# A nanobody against an RHS repeat-associated core domain

A tryptophan on one of the target's helices presents a broad aromatic ring to the binder, with other aromatic residues and glutamates nearby. The target is a bacterial RHS repeat-associated core domain-containing protein, possibly just one domain of it. All structures here are computed, and every verdict on binding is a prediction from a modelled interface, not a measurement.

Target sequence: MGGINPFGYVSNPAKYIDPLGLCDTVTVFRVQGGVPPNASRLRITVDDFGNPHIQPGTLNVSIGDISHAEYFRSLRGGDAEIVSFDIPKWMADFIDESSIPQKFYNSNPLNQGGLAPKIVDITTPGKSYELPSIWGQWLEEVAIPGTGTIN

Starting nanobody: DVQLVESGGGSVQAGGSLRLSCAASGRTSSYYLMAWFRQAPGKEREFVVAILPYASWTSYADSVKGRFTISVDNAKDTVYLQMNSLKPEDTAVYYCAAGSALFFAADRFKYWGLGTQVTVSS

In silico complex, binder last:
């Protein structure tokens, strides 16, 4: 069920955005590419308008803190990149409030049939999530237009 | 500090239609997910449908797919439930709920309306 909002990243931006036009946003980061065995797929692309496109499937991202992505880029080599884009803060909060620990995920009664995001491995720098595929679709839908970058 | 007020309930014969409304007020920035639940006498509240008003996502319980349609008017902070092809099994008190996390279980929703009765006679 997609595409009922023809106006971009939010259907009512005034509800979750500062009325004076200053938006509360958060940046999503993903490290991708690199050289095997430490490579990952280029799951997020950025088009000529600066908008992200996210392929289906489980997606690992960092939200609000680049340090986890920088750590893993340092391990990969080759053409590893960090792709980023901005989302409204409400989506970041929704992800965080829905998330549960990766450890013992399958037996956790809060996993919502596998739809709950996973908080990944706290022993590495930064905080990252492993998102079930539907969350990637939502990130793409609510992404702030023109904010995608690749470094 | 969120209030949810349901309306549109009533009695109808099997095969008929009703449209429920849920008007939200107060600090509506405190939730991101809206849902309808229903409760028949002597049963637990059961999930009917959920919507993420600021994204293109809905999820329906199998028992209502193809018959019920949820929609939203974000300018009015109001969610609608169009119920078509009603069956006696749809008889229940229907509750609007709102929450800040993706859960389908009733005990995980923070805000609830008082409910509106739907009665479907055969």
């Amino acid at each position: 069920m997609g595409g009922i909002n023809p106006f971009g990243y939010v259907s009512n931006p005034a509800k979750y955005i500062d009325p004076l036009g200053l938006c509360d946003t958060v940046t999503v980061f993903r490290v991708q590419g690199g050289v095997p065995p430490n490579a990952s797929r280029l799951r997020i692309t950025v088009d000529d308008f600066g908008n992200p496109h996210i392929q289906p499937g489980t997606l690992n991202v960092s939200i609000g803190d680049i340090s986890h992505a920088e750590y893993f880029r340092s391990l990969r080599g080759g053409d590893a990149e960090i792709v980023s884009f901005d989302i409204p803060k409400w989506m970041a909060d929704f992800i965080d409030e829905s998330s549960i620990p990766q450890k013992f995920y399958n037996s956790n009664p809060l996993n919502q049939g596998g739809l709950a995001p996973k908080i990944v491995d706290i022993t590495t720098p930064g905080k990252s999530y492993e998102l079930p595929s539907i969350w990637g679709q939502w990130l793409e839908e609510v992404a702030i237009p023109g904010t995608g970058t690749i470094n | 500090d969120v209030q949810l007020v349901e309306s549109g309930g009533g009695s109808v014969q099997a095969g008929g239609s009703l449209r429920l409304s849920c008007a939200a007020s107060g600090r509506t920035s405190s939730y991101y997910l809206m849902a309808w639940f229903r409760q028949a006498p002597g049963k637990e509240r059961e999930f009917v449908v959920a919507i993420l008003p600021y994204a293109s996502w809905t999820s329906y319980a199998d028992s209502v797919k193809g018959r019920f349609t949820i929609s939203v008017d974000n300018a009015k902070d109001t969610v609608y439930l169009q119920m078509n092809s009603l069956k006696p099994e749809d008889t229940a008190v229907y509750y609007c709920a709102a929450g800040s996390a993706l859960f389908f279980a009733a005990d995980r929703f923070k805000y609830w309306g008082l409910g509106t009765q739907v009665t479907v006679s055969s």

Numbering is sequential along each chain, not by an antibody scheme. Each mutant is built from, and compared with, the best design so far, called the incumbent. Mutated residues always belong to the nanobody, and the partners they touch belong to the target.

## CDR2 and CDR3 at the edges of the site

The first mutant changes Ser56 to Pro in CDR2. The serine hydrogen-bonds to the target's Glu141 through both backbone and side chain. The mutation is predicted to be strongly deleterious. The pose shifts, and proline merely packs against Asn5 and Glu141. Proline has neither an amide hydrogen nor a hydroxyl, and in this background nothing seems to replace the lost bonds.

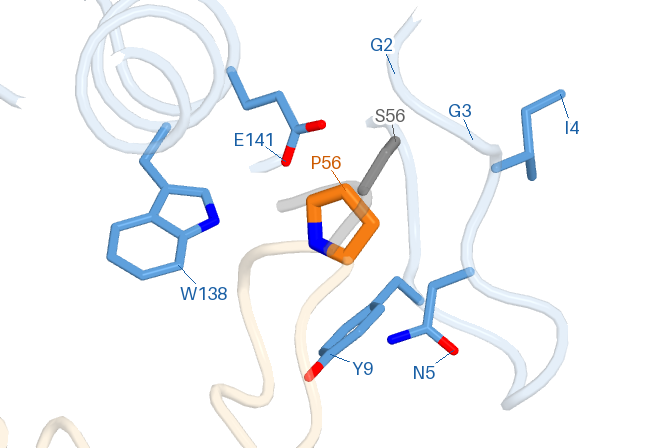
Ser56 to Pro near the target's Asn5 and Glu141, with the old side chain gray, the new one orange and target residues blue. Throughout, dashed lines are the polar contacts of just the one model drawn; the discussion ignores those that don't recur across predictions.

Next come Tyr54 to Arg and Phe104 to Leu. The CDR2 tyrosine lies against Lys15 and Trp90, while the CDR3 phenylalanine touches Leu115 and makes a backbone hydrogen bond to Gln112. The modelled interaction gets stronger, and this mutant becomes the incumbent. In a shifted pose, Arg54 keeps Trp90 and Leu104 keeps the backbone bond, but contact with Lys15 and Leu115 fades. These contacts do not explain the gain, and neither mutation can be credited alone.

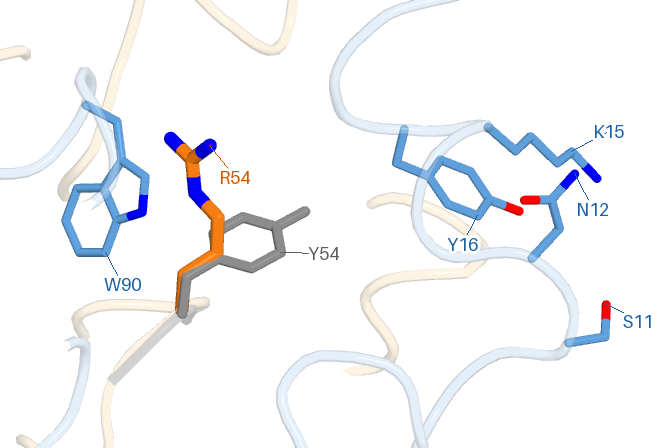
Tyr54 to Arg beside the target's Lys15 and Trp90.

Arg54 to Asn is then paired with Phe103 to Leu. The arginine rests on Trp90, and the CDR3 phenylalanine on Ser98, Leu110 and Gln112. By the model, this mutant is far less likely to bind. No reliable pose emerges, so blaming the smaller side chains is only a guess.

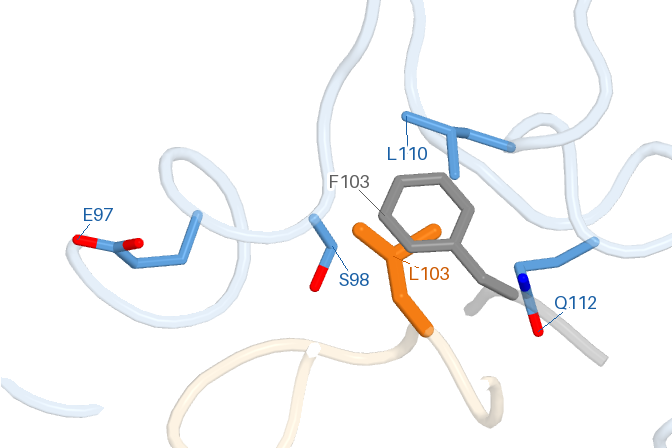
Phe103 to Leu among the target's Ser98, Leu110 and Gln112.

## Around the target's Trp138 and Phe94

Ala55 only grazes Trp138 and Glu141. Changing Ala55 to Glu is predicted to be strongly deleterious. The glutamate packs on Trp138 but brings its negative charge close to Glu141. Repulsion probably drives the accompanying shift, in which the binder's Ser56 loses its bonds to Glu141 and its Tyr32 leaves Asp93.

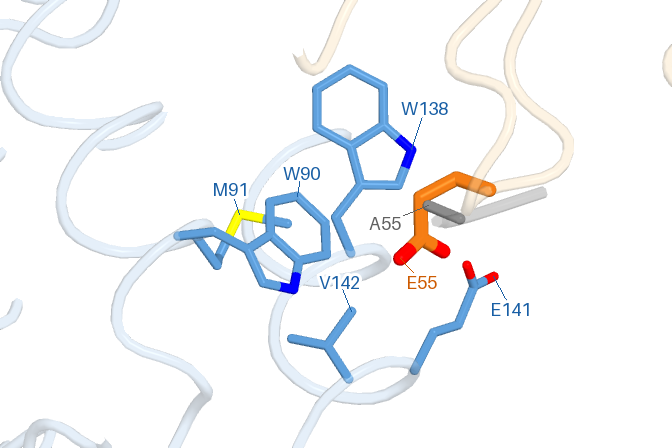
Ala55 to Glu beside the target's Trp138 and Glu141.

The following mutant takes Trp57 to Val, replacing a CDR2 ring that lies against Ile134 and Trp138. The modelled interaction gets much weaker, and the complex has no dependable pose. Valine is hydrophobic too, but probably too short to cover the same surface.

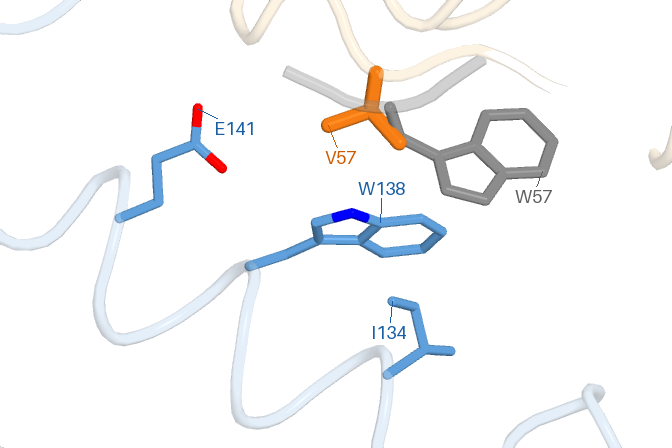
Trp57 to Val, overlaid on the incumbent's pose, near the target's Ile134 and Trp138.

One mutant combines Leu52 to Val, Trp57 to Lys, Leu102 to Phe and Phe103 to Asn. Leu52 touches Phe94 and Trp138, Trp57 covers Ile134 and Trp138, and Phe103 meets Ser98, Leu110 and Gln112. Leu102 nestles among Phe94, Trp135 and Trp138, with its backbone bonded to Ser98. The combination is predicted to be strongly deleterious. The model cannot place the binder with confidence, plausibly because so much hydrophobic packing changes at once.

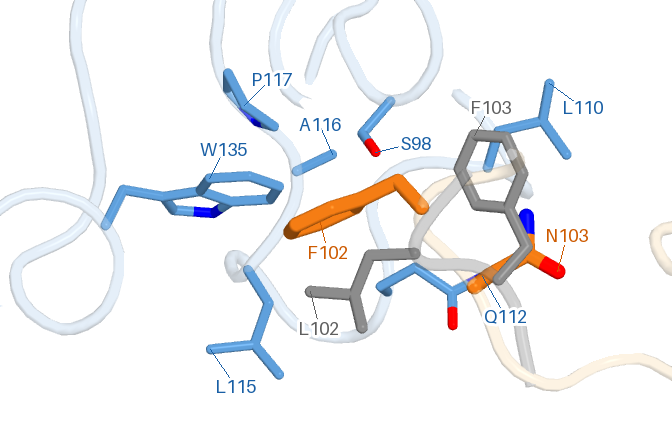
Leu102 to Phe and Phe103 to Asn, overlaid on the incumbent's pose, near the target's Ser98, Leu110, Gln112 and Trp135.

Another joins Leu52 to Tyr, Arg54 to Asn, Ala55 to Ser and Arg108 to Val. Leu52 sits on Phe94 and Trp138, and Arg54 on Trp90. Ala55 brushes Trp138 and Glu141, and Arg108 of CDR3 brushes Leu110. Binding becomes far less likely, by the model. Again there is no trustworthy pose, and no single mutation can be blamed.

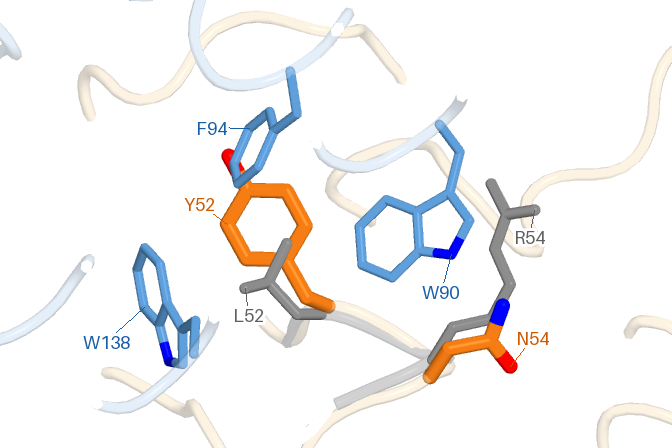
Leu52 to Tyr and Arg54 to Asn, overlaid on the incumbent's pose, by the target's Trp90, Phe94 and Trp138.

Leu52 to Ala, made alone, alters the side chain that spans Phe94 and Trp138. The modelled interaction gets much weaker. Alanine makes no lasting contact, and as the pose shifts, the binder's Ala55 settles on Trp138 while its Ser56 loses the backbone bond to Glu141. Leucine apparently fills a space between the rings that a methyl group cannot.

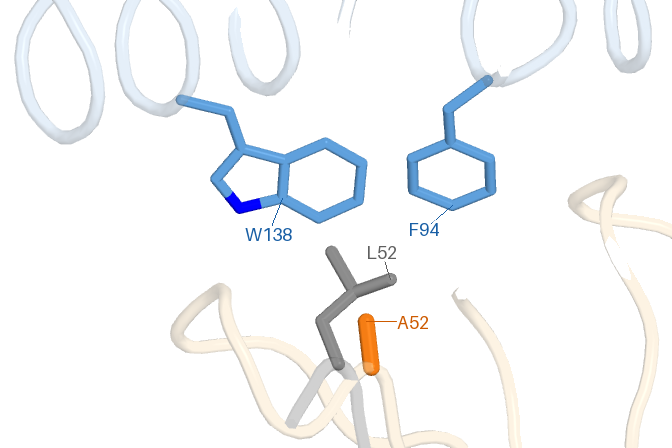
Leu52 to Ala next to the target's Phe94 and Trp138.

## CDR3 along the target's Glu97 and Ser98

Ala101 to Asn comes with Phe103 to Val. The alanine lies on Glu97 and Ser98, and the phenylalanine on Ser98, Leu110 and Gln112. The pair is predicted to be deleterious. The pose shifts, with Asn101 keeping alanine's partners and Val103 retaining only Gln112. Lost packing at 103 is the likelier cause, though it is not tested alone.

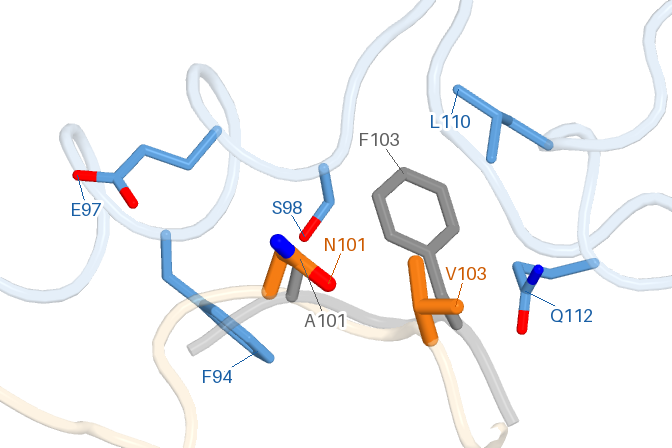
Ala101 to Asn and Phe103 to Val near the target's Glu97, Ser98, Leu110 and Gln112.

## CDR2 between the target's Trp90 and Glu141

Arg54 to Leu and Ala55 to His replace a residue resting on Trp90 and one that skims Trp138 and Glu141. This mutant is much less likely to bind, by the model. Leu54 packs on Phe7 and Trp90, and His55 packs on Trp138 and hydrogen-bonds to Glu141. However, the pose shifts: in the binder's CDR1, Tyr31 reaches Trp90 while Tyr32 loses Trp90, Asp93 and Phe94. The new contacts seem not to repay that displacement.

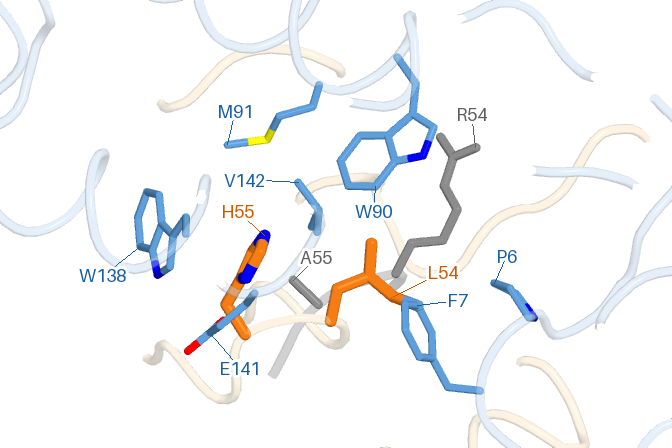
Arg54 to Leu and Ala55 to His among the target's Phe7, Trp90, Trp138 and Glu141.

Ala55 to Val revisits the same light contact with Trp138 and Glu141. It is predicted to be beneficial, and this mutant becomes the incumbent. Valine packs on Trp138, although the binder's Ser56 loses its side-chain bond to Glu141 as the pose shifts. Glutamate and histidine also reach this ring, so the advantage probably lies in doing so with a compact, nonpolar group.

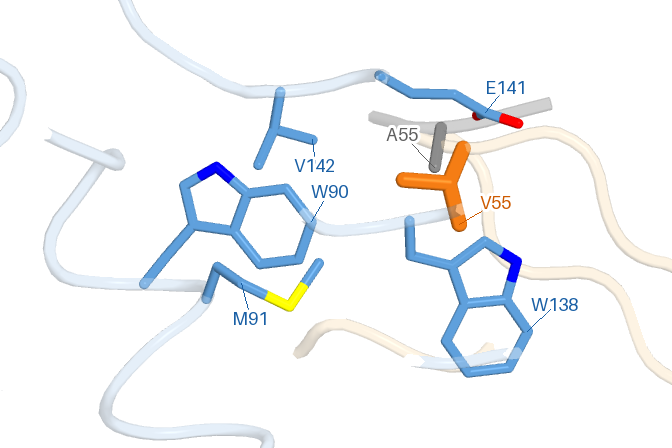
Ala55 to Val beside the target's Trp138 and Glu141.

## Across the CDR loops

The next mutant carries Leu33 to Ile, Pro53 to Thr, Ser56 to Pro and Ser100 to Arg. Leu33 and Pro53 have no regular target partner, Ser56 bonds to Glu141 through its backbone, and Ser100 hydrogen-bonds to Glu97. The modelled interaction gets stronger, making this the incumbent.

Arg100 packs against Glu97 and forms a salt bridge with it. Pro56 rests on Glu141 and makes a backbone hydrogen bond to Trp138, while Ile33 and Thr53 still lack steady contacts. The binder's Trp57 gains Leu115, and its Phe103 gains the target's Ile100. The salt bridge is an attractive explanation, but no mutant isolates it. Proline at 56 fares badly on the starting design, so its effect may depend on its neighbours.

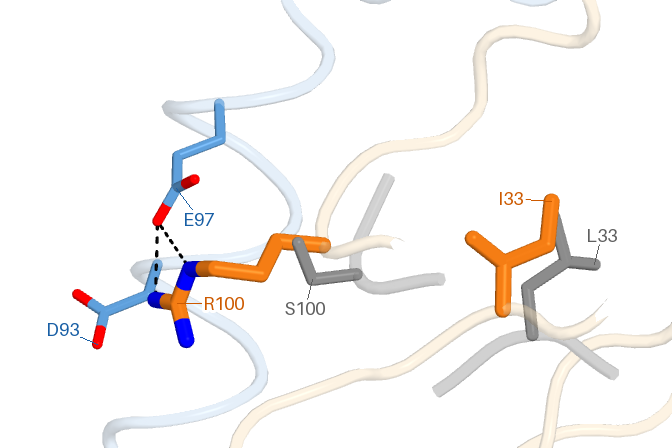
Ser100 to Arg and Leu33 to Ile, with the target's Asp93 and Glu97.

Val55 to Gly, Trp57 to Tyr, Ala101 to Tyr and Leu104 to Pro follow together. Val55 touches Trp138, Trp57 touches Leu115 and Trp138, Ala101 lies on Glu97 and Ser98, and Leu104 grazes Gln112. The set is predicted to be strongly deleterious. The binder docks differently, with Tyr57 on Trp90, Tyr101 on Gln137 and Glu141, Gly55 skimming Phe94 and Pro104 without a partner. The original fit around Trp138 appears to be lost.

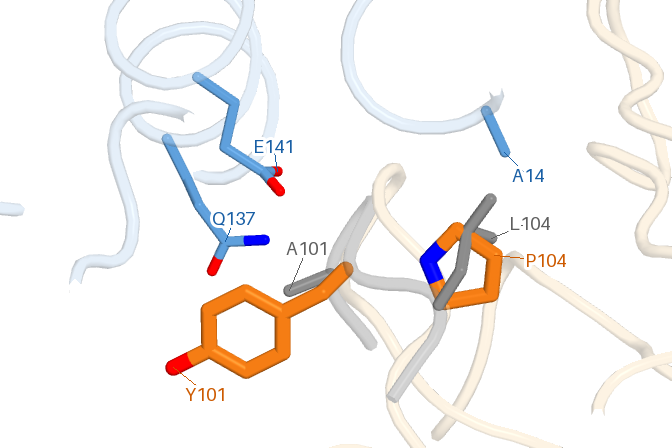
Ala101 to Tyr and Leu104 to Pro near the target's Gln137 and Glu141, with the incumbent overlaid on the mutant's pose.

Another mutant makes Tyr32 to Phe, Leu52 to Tyr, Ala101 to Gly and Phe103 to Trp. Tyr32 meets Trp90 and Phe94, Leu52 meets Phe94 and Trp138, and Ala101 meets Glu97 and Ser98. Phe103 lies against the target's Ser98, Ile100, Leu110 and Gln112. The modelled interaction gets much weaker.

Phe32 adds Asp93, but Tyr52 keeps only Phe94, Trp103 keeps only Leu110, and Gly101 hardly touches the target. In the shifted pose, the binder's Pro56 loses its contacts and its Leu102 trades Phe94 for Gln112. The larger rings at 52 and 103 may fit poorly.

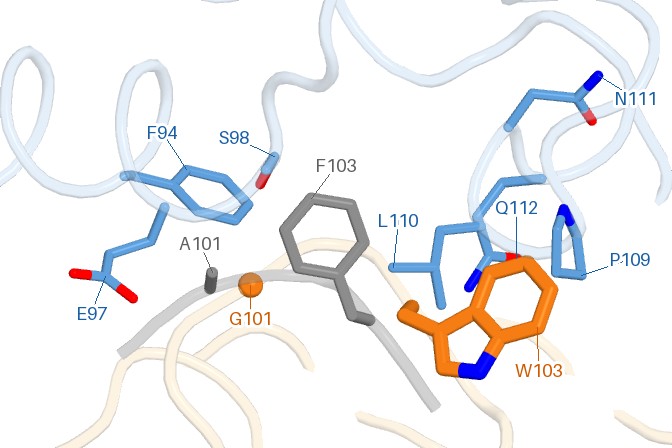
Phe103 to Trp and Ala101 to Gly near the target's Glu97, Ser98, Leu110 and Gln112.

Arg54 to Tyr, Val55 to Pro, Arg100 to Ser and Ala101 to Ser also arrive together. Arg54 rests on Trp90, Val55 on Trp138, and Ala101 on Glu97 and Ser98, while Arg100 forms the salt bridge to Glu97. By the model, binding is far less likely. In a different pose, Tyr54 meets Gln112 and Pro55 has no steady partner. Ser100 bonds through its backbone to Gln137 and Trp138, and Ser101 bonds to Glu141. Losing both the salt bridge and the valine packing may unseat the binder.

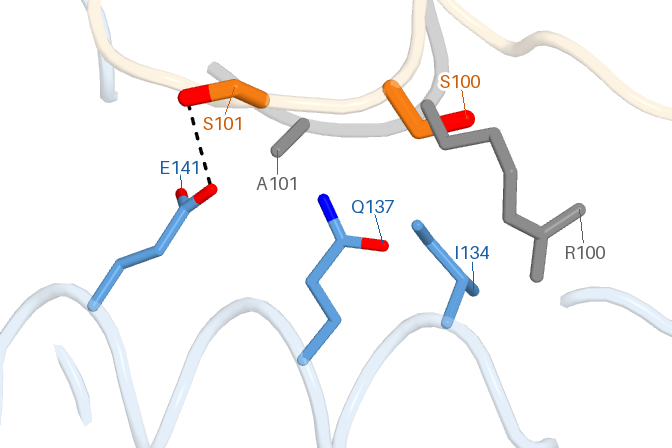
Arg100 to Ser and Ala101 to Ser near the target's Gln137 and Glu141, with the incumbent overlaid on the mutant's pose.

## The whole interface

The best design is the standing incumbent, which carries Ile33, Thr53, Arg54, Val55, Pro56, Arg100 and Leu104. Its interface is confidently modelled, and it is predicted to bind far better than the starting nanobody.

Final nanobody: DVQLVESGGGSVQAGGSLRLSCAASGRTSSYYIMAWFRQAPGKEREFVVAILTRVPWTSYADSVKGRFTISVDNAKDTVYLQMNSLKPEDTAVYYCAAGRALFLAADRFKYWGLGTQVTVSS

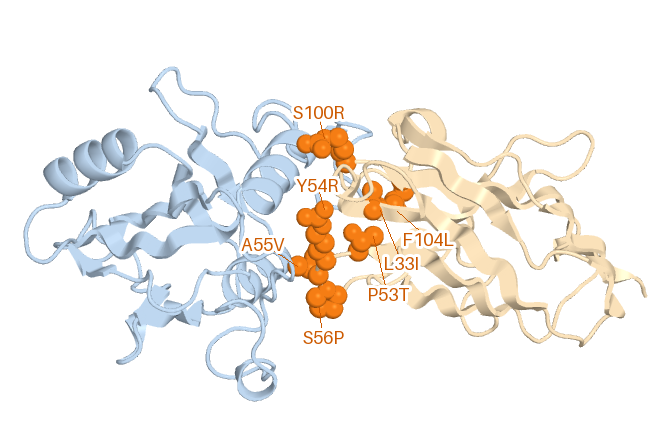
The final complex, with the target pale blue, the binder pale orange and side chains that differ from the start as orange spheres.

The predictions favor well-fitted hydrophobic cover for the target's Phe94 and Trp138. On the binder, that means leucine at 52, a compact nonpolar residue such as valine at 55, and tryptophan at 57, each supported by a single mutation. Leu102 sits in the same aromatic cluster, Tyr32 covers Trp90 and Phe94, and Phe103 reaches the target loop around Leu110 and Gln112, though none is tested alone.

At the rim, the favored design has Arg54 on the target's Trp90 and Arg100 paired with its Glu97, beside a small Ala101. Pro56 is supported only in the company of the other mutations. The predictions argue against shrinking residues 52 or 57, placing a negative charge at 55 beside the target's Glu141, or adding contacts at the cost of dislodging the binder from the aromatic patch.